How could a small protein grip a helical surface where greasy side chains lay among acids, bases and amides? Burying the hydrocarbon would pay, but any polar group stripped of water would need a new partner. That was the problem facing a nanobody against dimethylmenaquinone methyltransferase from Gammaproteobacteria.

The target sequence was: MNKEYEVFCQRLKTRQDELERRVANITRDVTRKASADWSEQAQERENDEVLDALGNEAVAELRLIQKALERIEEGDYGLCTGCGGDIPVARLEIMPYTDLCVKCAENQE

The nanobody began as: QLQLVESGGGLVQAGGSMRLSCAASRNSVLSTSGWHRQAPGKQRELVAKIVFGNTNYADSVKGRFTISRDNTKNTVYLQMNSLKVEDTAVYYCAARILFSGQTYWGQGTQVTVSS

Structure prediction before any mutation:
Amino acid sequence: MNKEYEVFCQRLKTRQDELERRVANITRDVTRKASADWSEQAQERENDEVLDALGNEAVAELRLIQKALERIEEGDYGLCTGCGGDIPVARLEIMPYTDLCVKCAENQE
Amino acid sequence: QLQLVESGGGLVQAGGSMRLSCAASRNSVLSTSGWHRQAPGKQRELVAKIVFGNTNYADSVKGRFTISRDNTKNTVYLQMNSLKVEDTAVYYCAARILFSGQTYWGQGTQVTVSS
Repeated sequence: MNKEYEVFCQRLKTRQDELERRVANITRDVTRKASADWSEQAQERENDEVLDALGNEAVAELRLIQKALERIEEGDYGLCTGCGGDIPVARLEIMPYTDLCVKCAENQE
Repeated sequence: QLQLVESGGGLVQAGGSMRLSCAASRNSVLSTSGWHRQAPGKQRELVAKIVFGNTNYADSVKGRFTISRDNTKNTVYLQMNSLKVEDTAVYYCAARILFSGQTYWGQGTQVTVSS
């Protein structure tokens, strides 16, 4: 992992903790009721479907964190997916989920 | 790919305590993390799991075992207290990456509880 991006990785993990706590609160009663009626295997397969169906901002942000963590692990975090150029660290500081430089982001809008 | 590596198993006397660790090889958002065990001649059974901080335990271990996760270390723990001979098994770590639909398993670690 690039040492330059280690700070962003830790910020993402801290935010992940916050969001997981929010999702846990949202799903607590649904998960308990489902467990009474379903096997543990069925519950595991349906967790992703339940989360997706909630349409909740915390779940959507966890998806963004997952993608950003994957890019950090694979070495792509600071690379623009539009042009292959570098995304400045200053831009990642403000928009840690972006995968586009300013130029390519403007072209999509 | 995601790899899970268990550690902390071994031999312990009944009434003792032991902590198992499961380290993930990559930083990922895990929708589910957990521990299963398989005693000789028995089917693998769920021991404990975390679904986004919501914990669930097998009845046989409630009050004795505690599952926790440290995202900064990519590690899931199983604290086992008041161990009994019937807790003897190979313990397996399992996890699912958010929206992947796939369960990843560790190789297992032996826990042996002697009387």

Numbering ran sequentially along each chain, without an antibody scheme. All structures and shifts in binding came from computation, not experiment. Each variant was made from the best design so far, the incumbent, and its changes were kept only if it ranked higher.

We began with F52D+N56S, in CDR2. The binder's F52 lay against the target's E20, V23, L51 and L62, while N56 had no steady partner. Predicted binding was greatly reduced, and no reliable pose emerged. A carboxylate probably suited that largely greasy patch poorly, although N56S could have contributed.

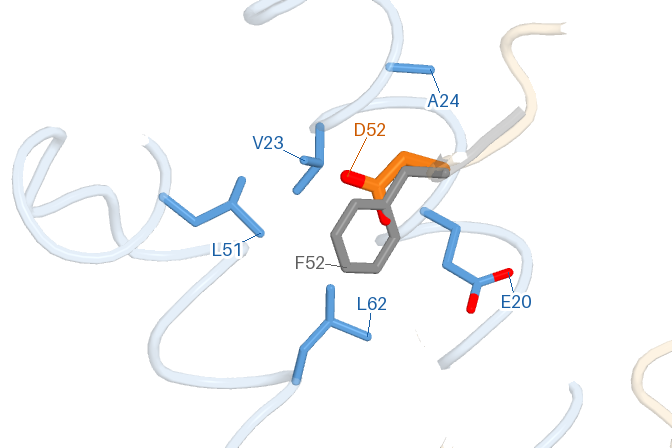
F52D, laid onto the incumbent's pose near target E20, V23, L51 and L62, with the old side chain gray, the new one orange and target residues blue. The close-ups each come from a single predicted structure, whose polar contacts are dashed; some don't hold up in repeat predictions, and the text doesn't count them.

In V29T+T103G, the CDR1 valine had touched target Q16, I65 and Q66, whereas T103 in CDR3 had no lasting contact. This variant ranked lower. The new threonine hydrogen-bonded to target Q16 and E20, but the pose moved and binder N27 lost its bonds to K13 and E73. The new bonds apparently did not repay that loss.

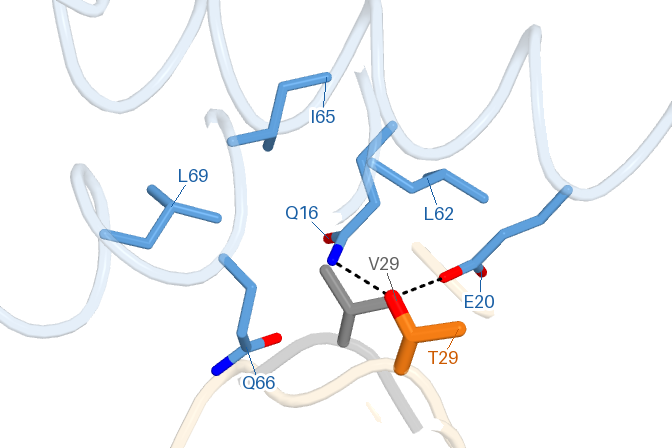
V29T among target Q16, E20, I65 and Q66.

Next came S28T+A94M. The CDR1 serine had only grazed target Q16, Q66 and L69, and A94 in CDR3 had no regular partner. Predicted binding improved, making this the incumbent. T28 hydrogen-bonded to target Q66, M94 brushed Q43, and binder F52 gained target V50 and L54. That extra burial may have helped, but neither change was tested alone.

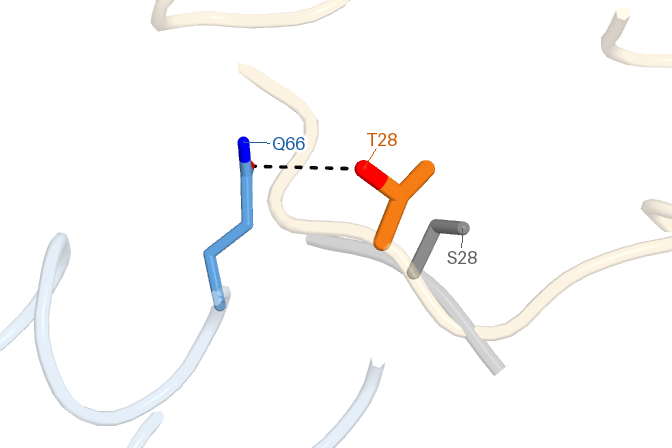
S28T beside target Q66.

N54G+F99L altered two loops. In CDR2, N54 had hydrogen-bonded to target T27 and the backbone of A24; in CDR3, F99 had covered target L51, V59, L62, R63 and Q66. The variant was expected to be a much weaker binder. In a shifted pose, glycine made no stable contact and leucine retained only L62 and R63. Either loss could have been costly.

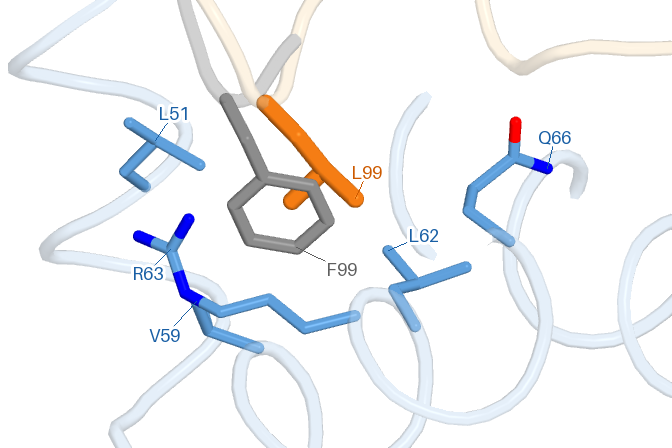
F99L with target L51, V59, L62, R63 and Q66.

R96Y+L98W lay within CDR3. The arginine had bonded to target Q43 and formed a salt bridge with E46, and the leucine had rested on target L51 and L54. Predicted binding was weaker. Tyrosine now met target Q43, E44 and N47, and tryptophan met N47, L51 and V59, while binder F99 lost L51. Perhaps the charge was missed, or the larger ring crowded its neighbor.

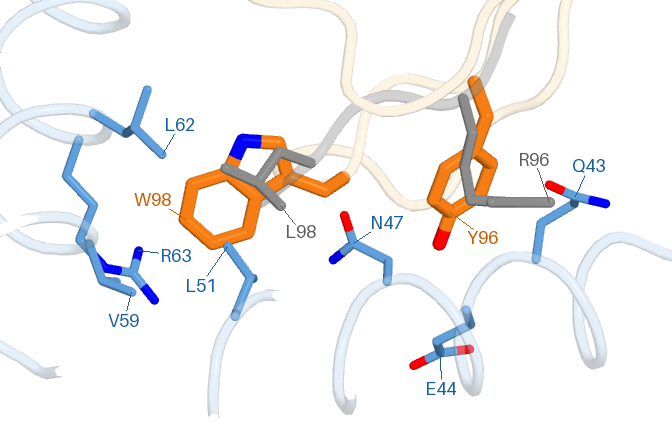
R96Y+L98W near target Q43, E44, N47, L51 and V59.

With N27D+N56Q, we turned to a CDR1 asparagine that hydrogen-bonded to target K13 and E73; binder N56 just skimmed T31 and R32. The variant ranked far lower and could not be placed with confidence. An amide can both donate and accept hydrogen bonds, whereas aspartate would plausibly have repelled E73.

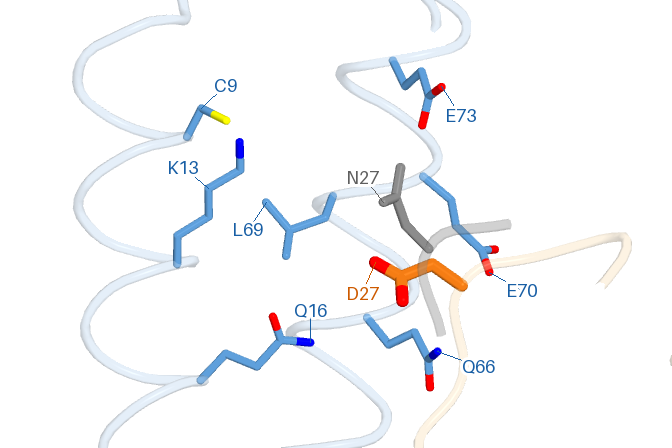
N27D with target K13, L69, E70 and E73.

N27L+R96H replaced the same asparagine, along with the arginine paired with target E46. Predicted binding was sharply reduced, with no trustworthy pose. Leucine's side chain cannot hydrogen-bond and histidine is mostly neutral, so both sites probably lost polar partners.

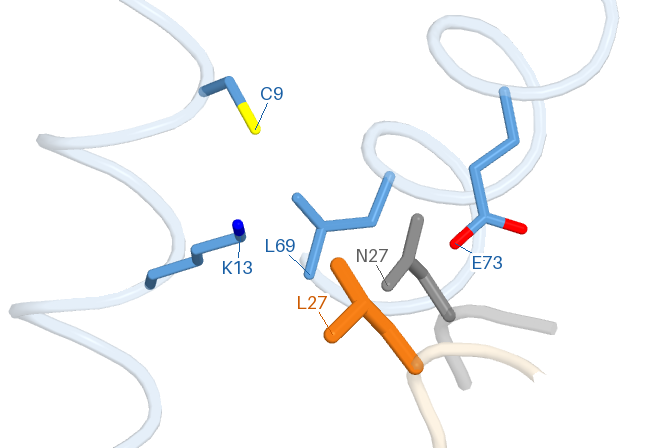
N27L among target C9, K13, L69 and E73.

T28S+N54T exchanged the threonine bonded to target Q66 and the asparagine bonded to A24 and T27. Predicted binding was essentially unchanged, and the incumbent stayed. Serine lost the Q66 bond, but T54 preserved the asparagine's bonds. This suggested that a small hydroxyl could stand in for the amide, and that the bond from position 28 was dispensable.

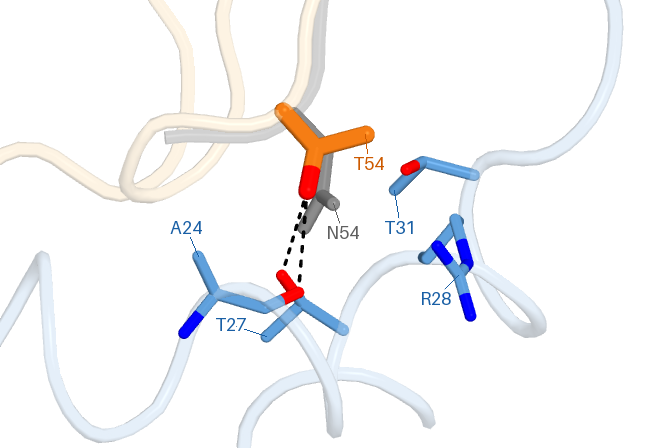
N54T beside target A24, T27, R28 and T31.

In K49H+N54H, histidines replaced that CDR2 asparagine and a lysine that formed a salt bridge with target E46. The variant was predicted to bind much more weakly. No dependable pose showed why, though a lost charge pair or an awkward ring against the helix were both plausible.

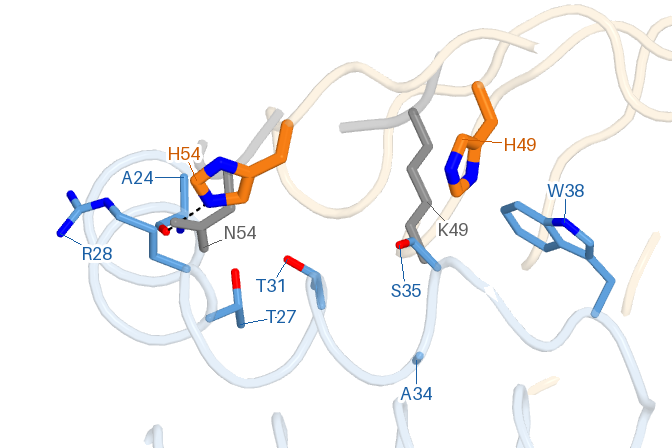
K49H+N54H with target A24, T27, T31, A34 and W38.

T28F+T103S again changed the threonine bonded to target Q66, together with a CDR3 threonine that brushed Q43. Predicted binding was stronger, and this became the incumbent. F28 only grazed target Q66 and E70, but S103 hydrogen-bonded to E40. Binder R26 gained a salt bridge, and N27 a backbone bond, to target E73. The benefit may have come from these polar contacts, though I could not assign it to either change.

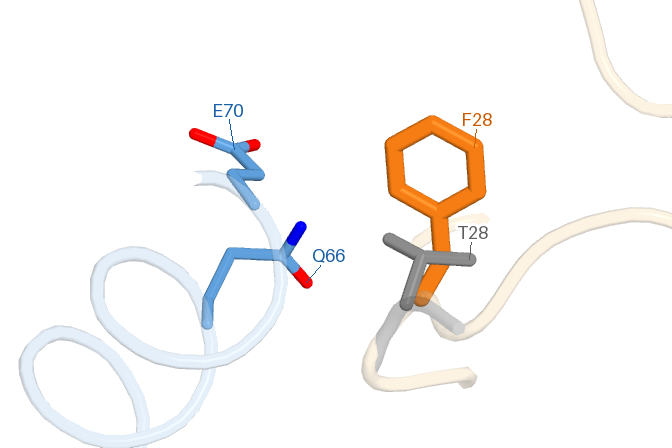
T28F near target Q66 and E70.

V29Q+V51H replaced two valines: V29 touched target Q66 and bonded to it through the backbone, and V51 in CDR2 leaned on target T31. The variant ranked much lower, with no convincing pose. Larger polar side chains may not have fitted where compact ones had sat.

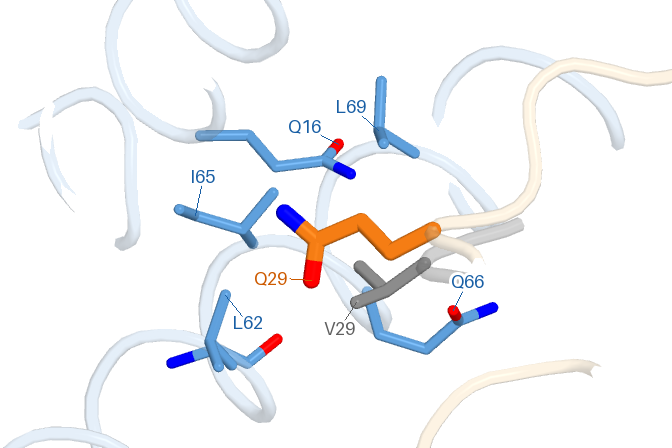
V29Q, laid onto the incumbent's pose, near target Q16, I65, Q66 and L69.

F28Y+L30Y concerned CDR1 residues in glancing contact, the first with target Q66 and E70, the second with Q16 and E20. Predicted binding stayed about the same, so neither change was kept. Y28 settled against Q66, while Y30 still hardly reached the target. These seemed to be edge positions with room for a ring.

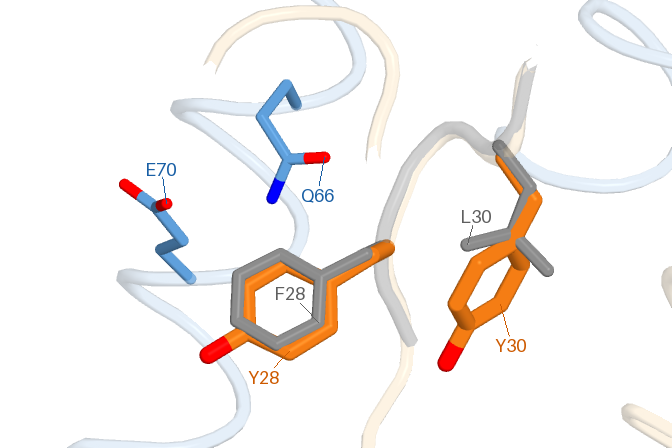
F28Y+L30Y with target Q66 and E70.

Then came N54V+N56D. Binder N54 still bonded to target A24 and T27, and N56 by now bonded to the backbone of target T31 and lay against K33 and A34. Predicted binding was far weaker, and the pose was uncertain. Neither new side chain could donate a hydrogen bond, which may have mattered beside backbone carbonyls.

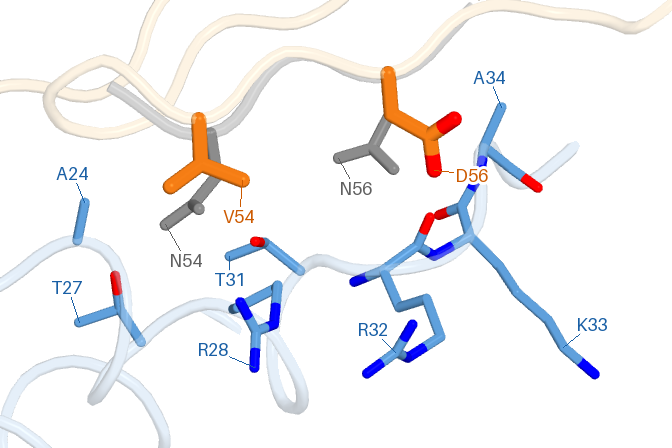
N54V+N56D, laid onto the incumbent's pose, along target A24, T27, T31, K33 and A34.

F52E+N54Y changed the ring that now contacted target E20, V50, L54 and L62, plus the asparagine at A24 and T27. The result was expected to be a far weaker binder, and it had no credible pose. As with aspartate earlier, an acid among hydrocarbons and near E20 looked unfavorable, though the bulky tyrosine might also have hurt.

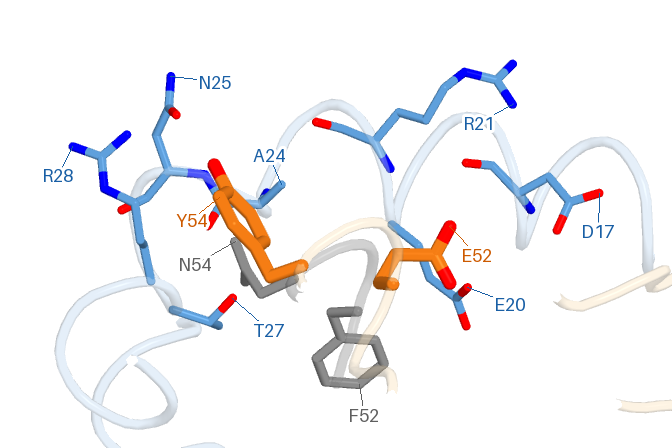
F52E+N54Y, laid onto the incumbent's pose, near target E20, A24, T27 and R28.

In V51H+F99W, the valine had touched target T31 and the phenylalanine had spanned the patch around V59 and L62. Predicted binding was greatly reduced. The binder shifted, with H51 bonding to target D48 and W99 to D52, but the indole kept only V59 and R63 of the old patch. Once again, new hydrogen bonds seemed poor compensation for a disturbed interface.

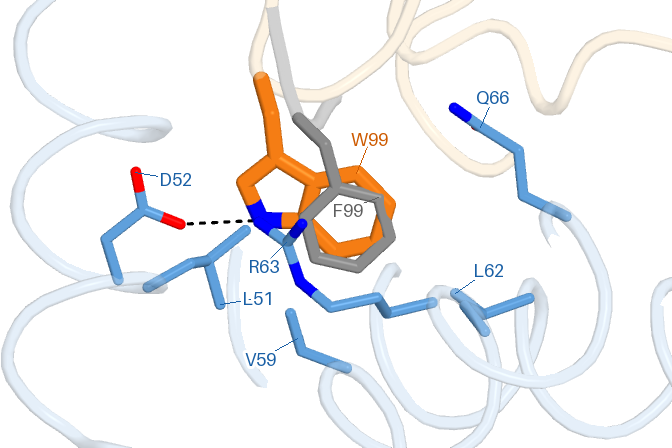
F99W among target L51, D52, V59, L62 and R63.

R26G+G101L changed the CDR1 arginine paired with target E73 and a CDR3 glycine that skirted E40, E44 and N47. It ranked far below the incumbent and yielded no reliable placement. Removing the charge, or pushing leucine toward a polar surface, could have been responsible.

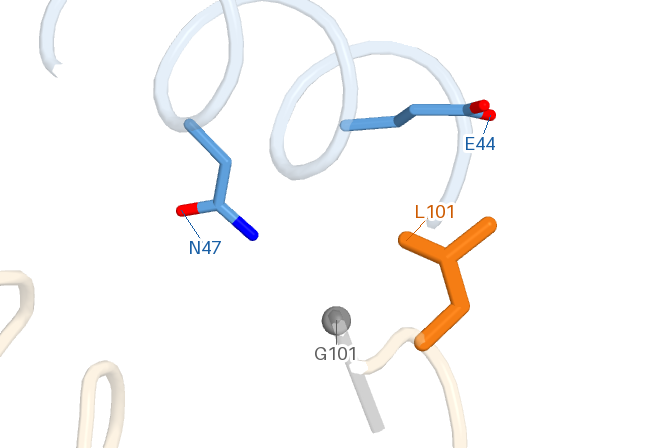
G101L beside target E44 and N47.

V51H+A58M revisited the valine on target T31, together with a CDR2 alanine lacking steady contact. Predicted binding was much weaker, with no clear pose. Every variant carrying V51H had fared badly, which cast suspicion on the histidine, although it never appeared alone.

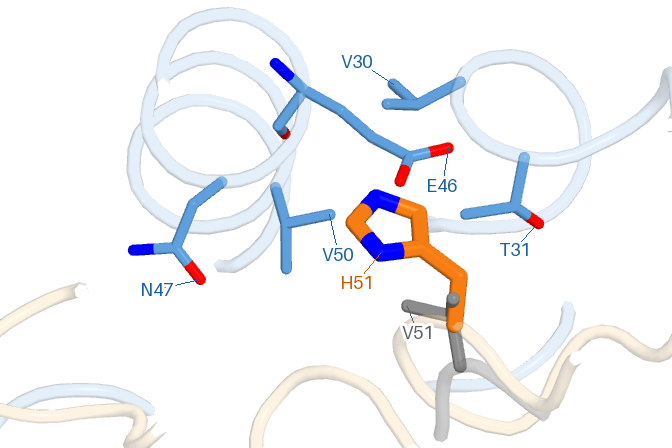
V51H, laid onto the incumbent's pose, near target V30, T31, E46, N47 and V50.

A58F+I97Y put rings in place of that alanine and a CDR3 isoleucine that scarcely reached target N47. The variant was predicted to bind far more weakly, and its pose was unresolved. The contacts did not explain this; altered loop shape was one possibility.

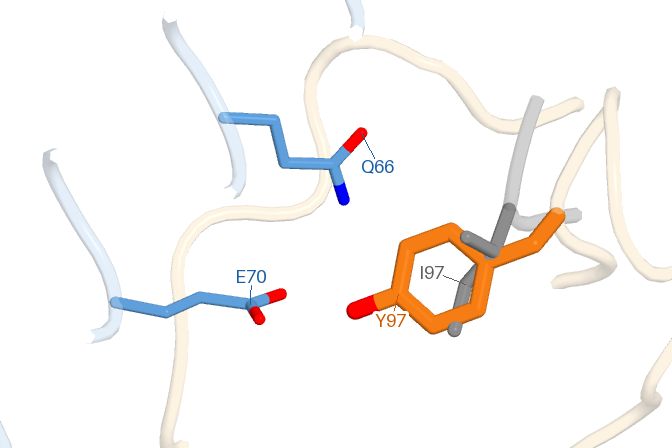
I97Y with target Q66 and E70.

The best design overall therefore carried S28F+A94M+T103S. It ranked far higher than the start, with moderate confidence in its modelled interface.

Its sequence was: QLQLVESGGGLVQAGGSMRLSCAASRNFVLSTSGWHRQAPGKQRELVAKIVFGNTNYADSVKGRFTISRDNTKNTVYLQMNSLKVEDTAVYYCMARILFSGQSYWGQGTQVTVSS

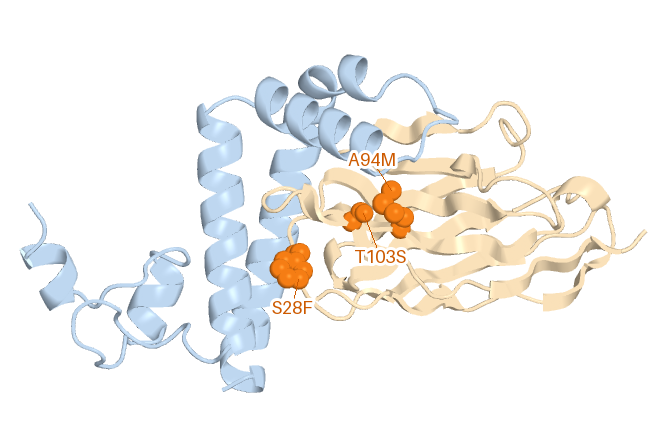
The whole final complex, with the target pale blue, the binder pale orange and side chains differing from the start as orange spheres.

So what did this target want? The predictions favored a hydrophobic center, with binder F52, L98 and F99 covering target V50, L51, L54, V59 and L62. Around it they favored compact hydrogen-bonding groups: N27 for target K13 and E73, asparagine or threonine at 54 for A24 and T27, N56 for the T31 backbone, and S103 for E40. Positive charges at binder 26, 49 and 96 met target E73, E46 and E40, while valines remained at 29 and 51 and the edge positions 28 and 30 tolerated rings.

Because changes came in pairs, the warnings were inferences. The predictions argued against acids at binder 27 or 52, resizing F99, removing those positive charges, and adding bulk at 29, 51, 54 or 101. They favored additions at the rim that left the center intact.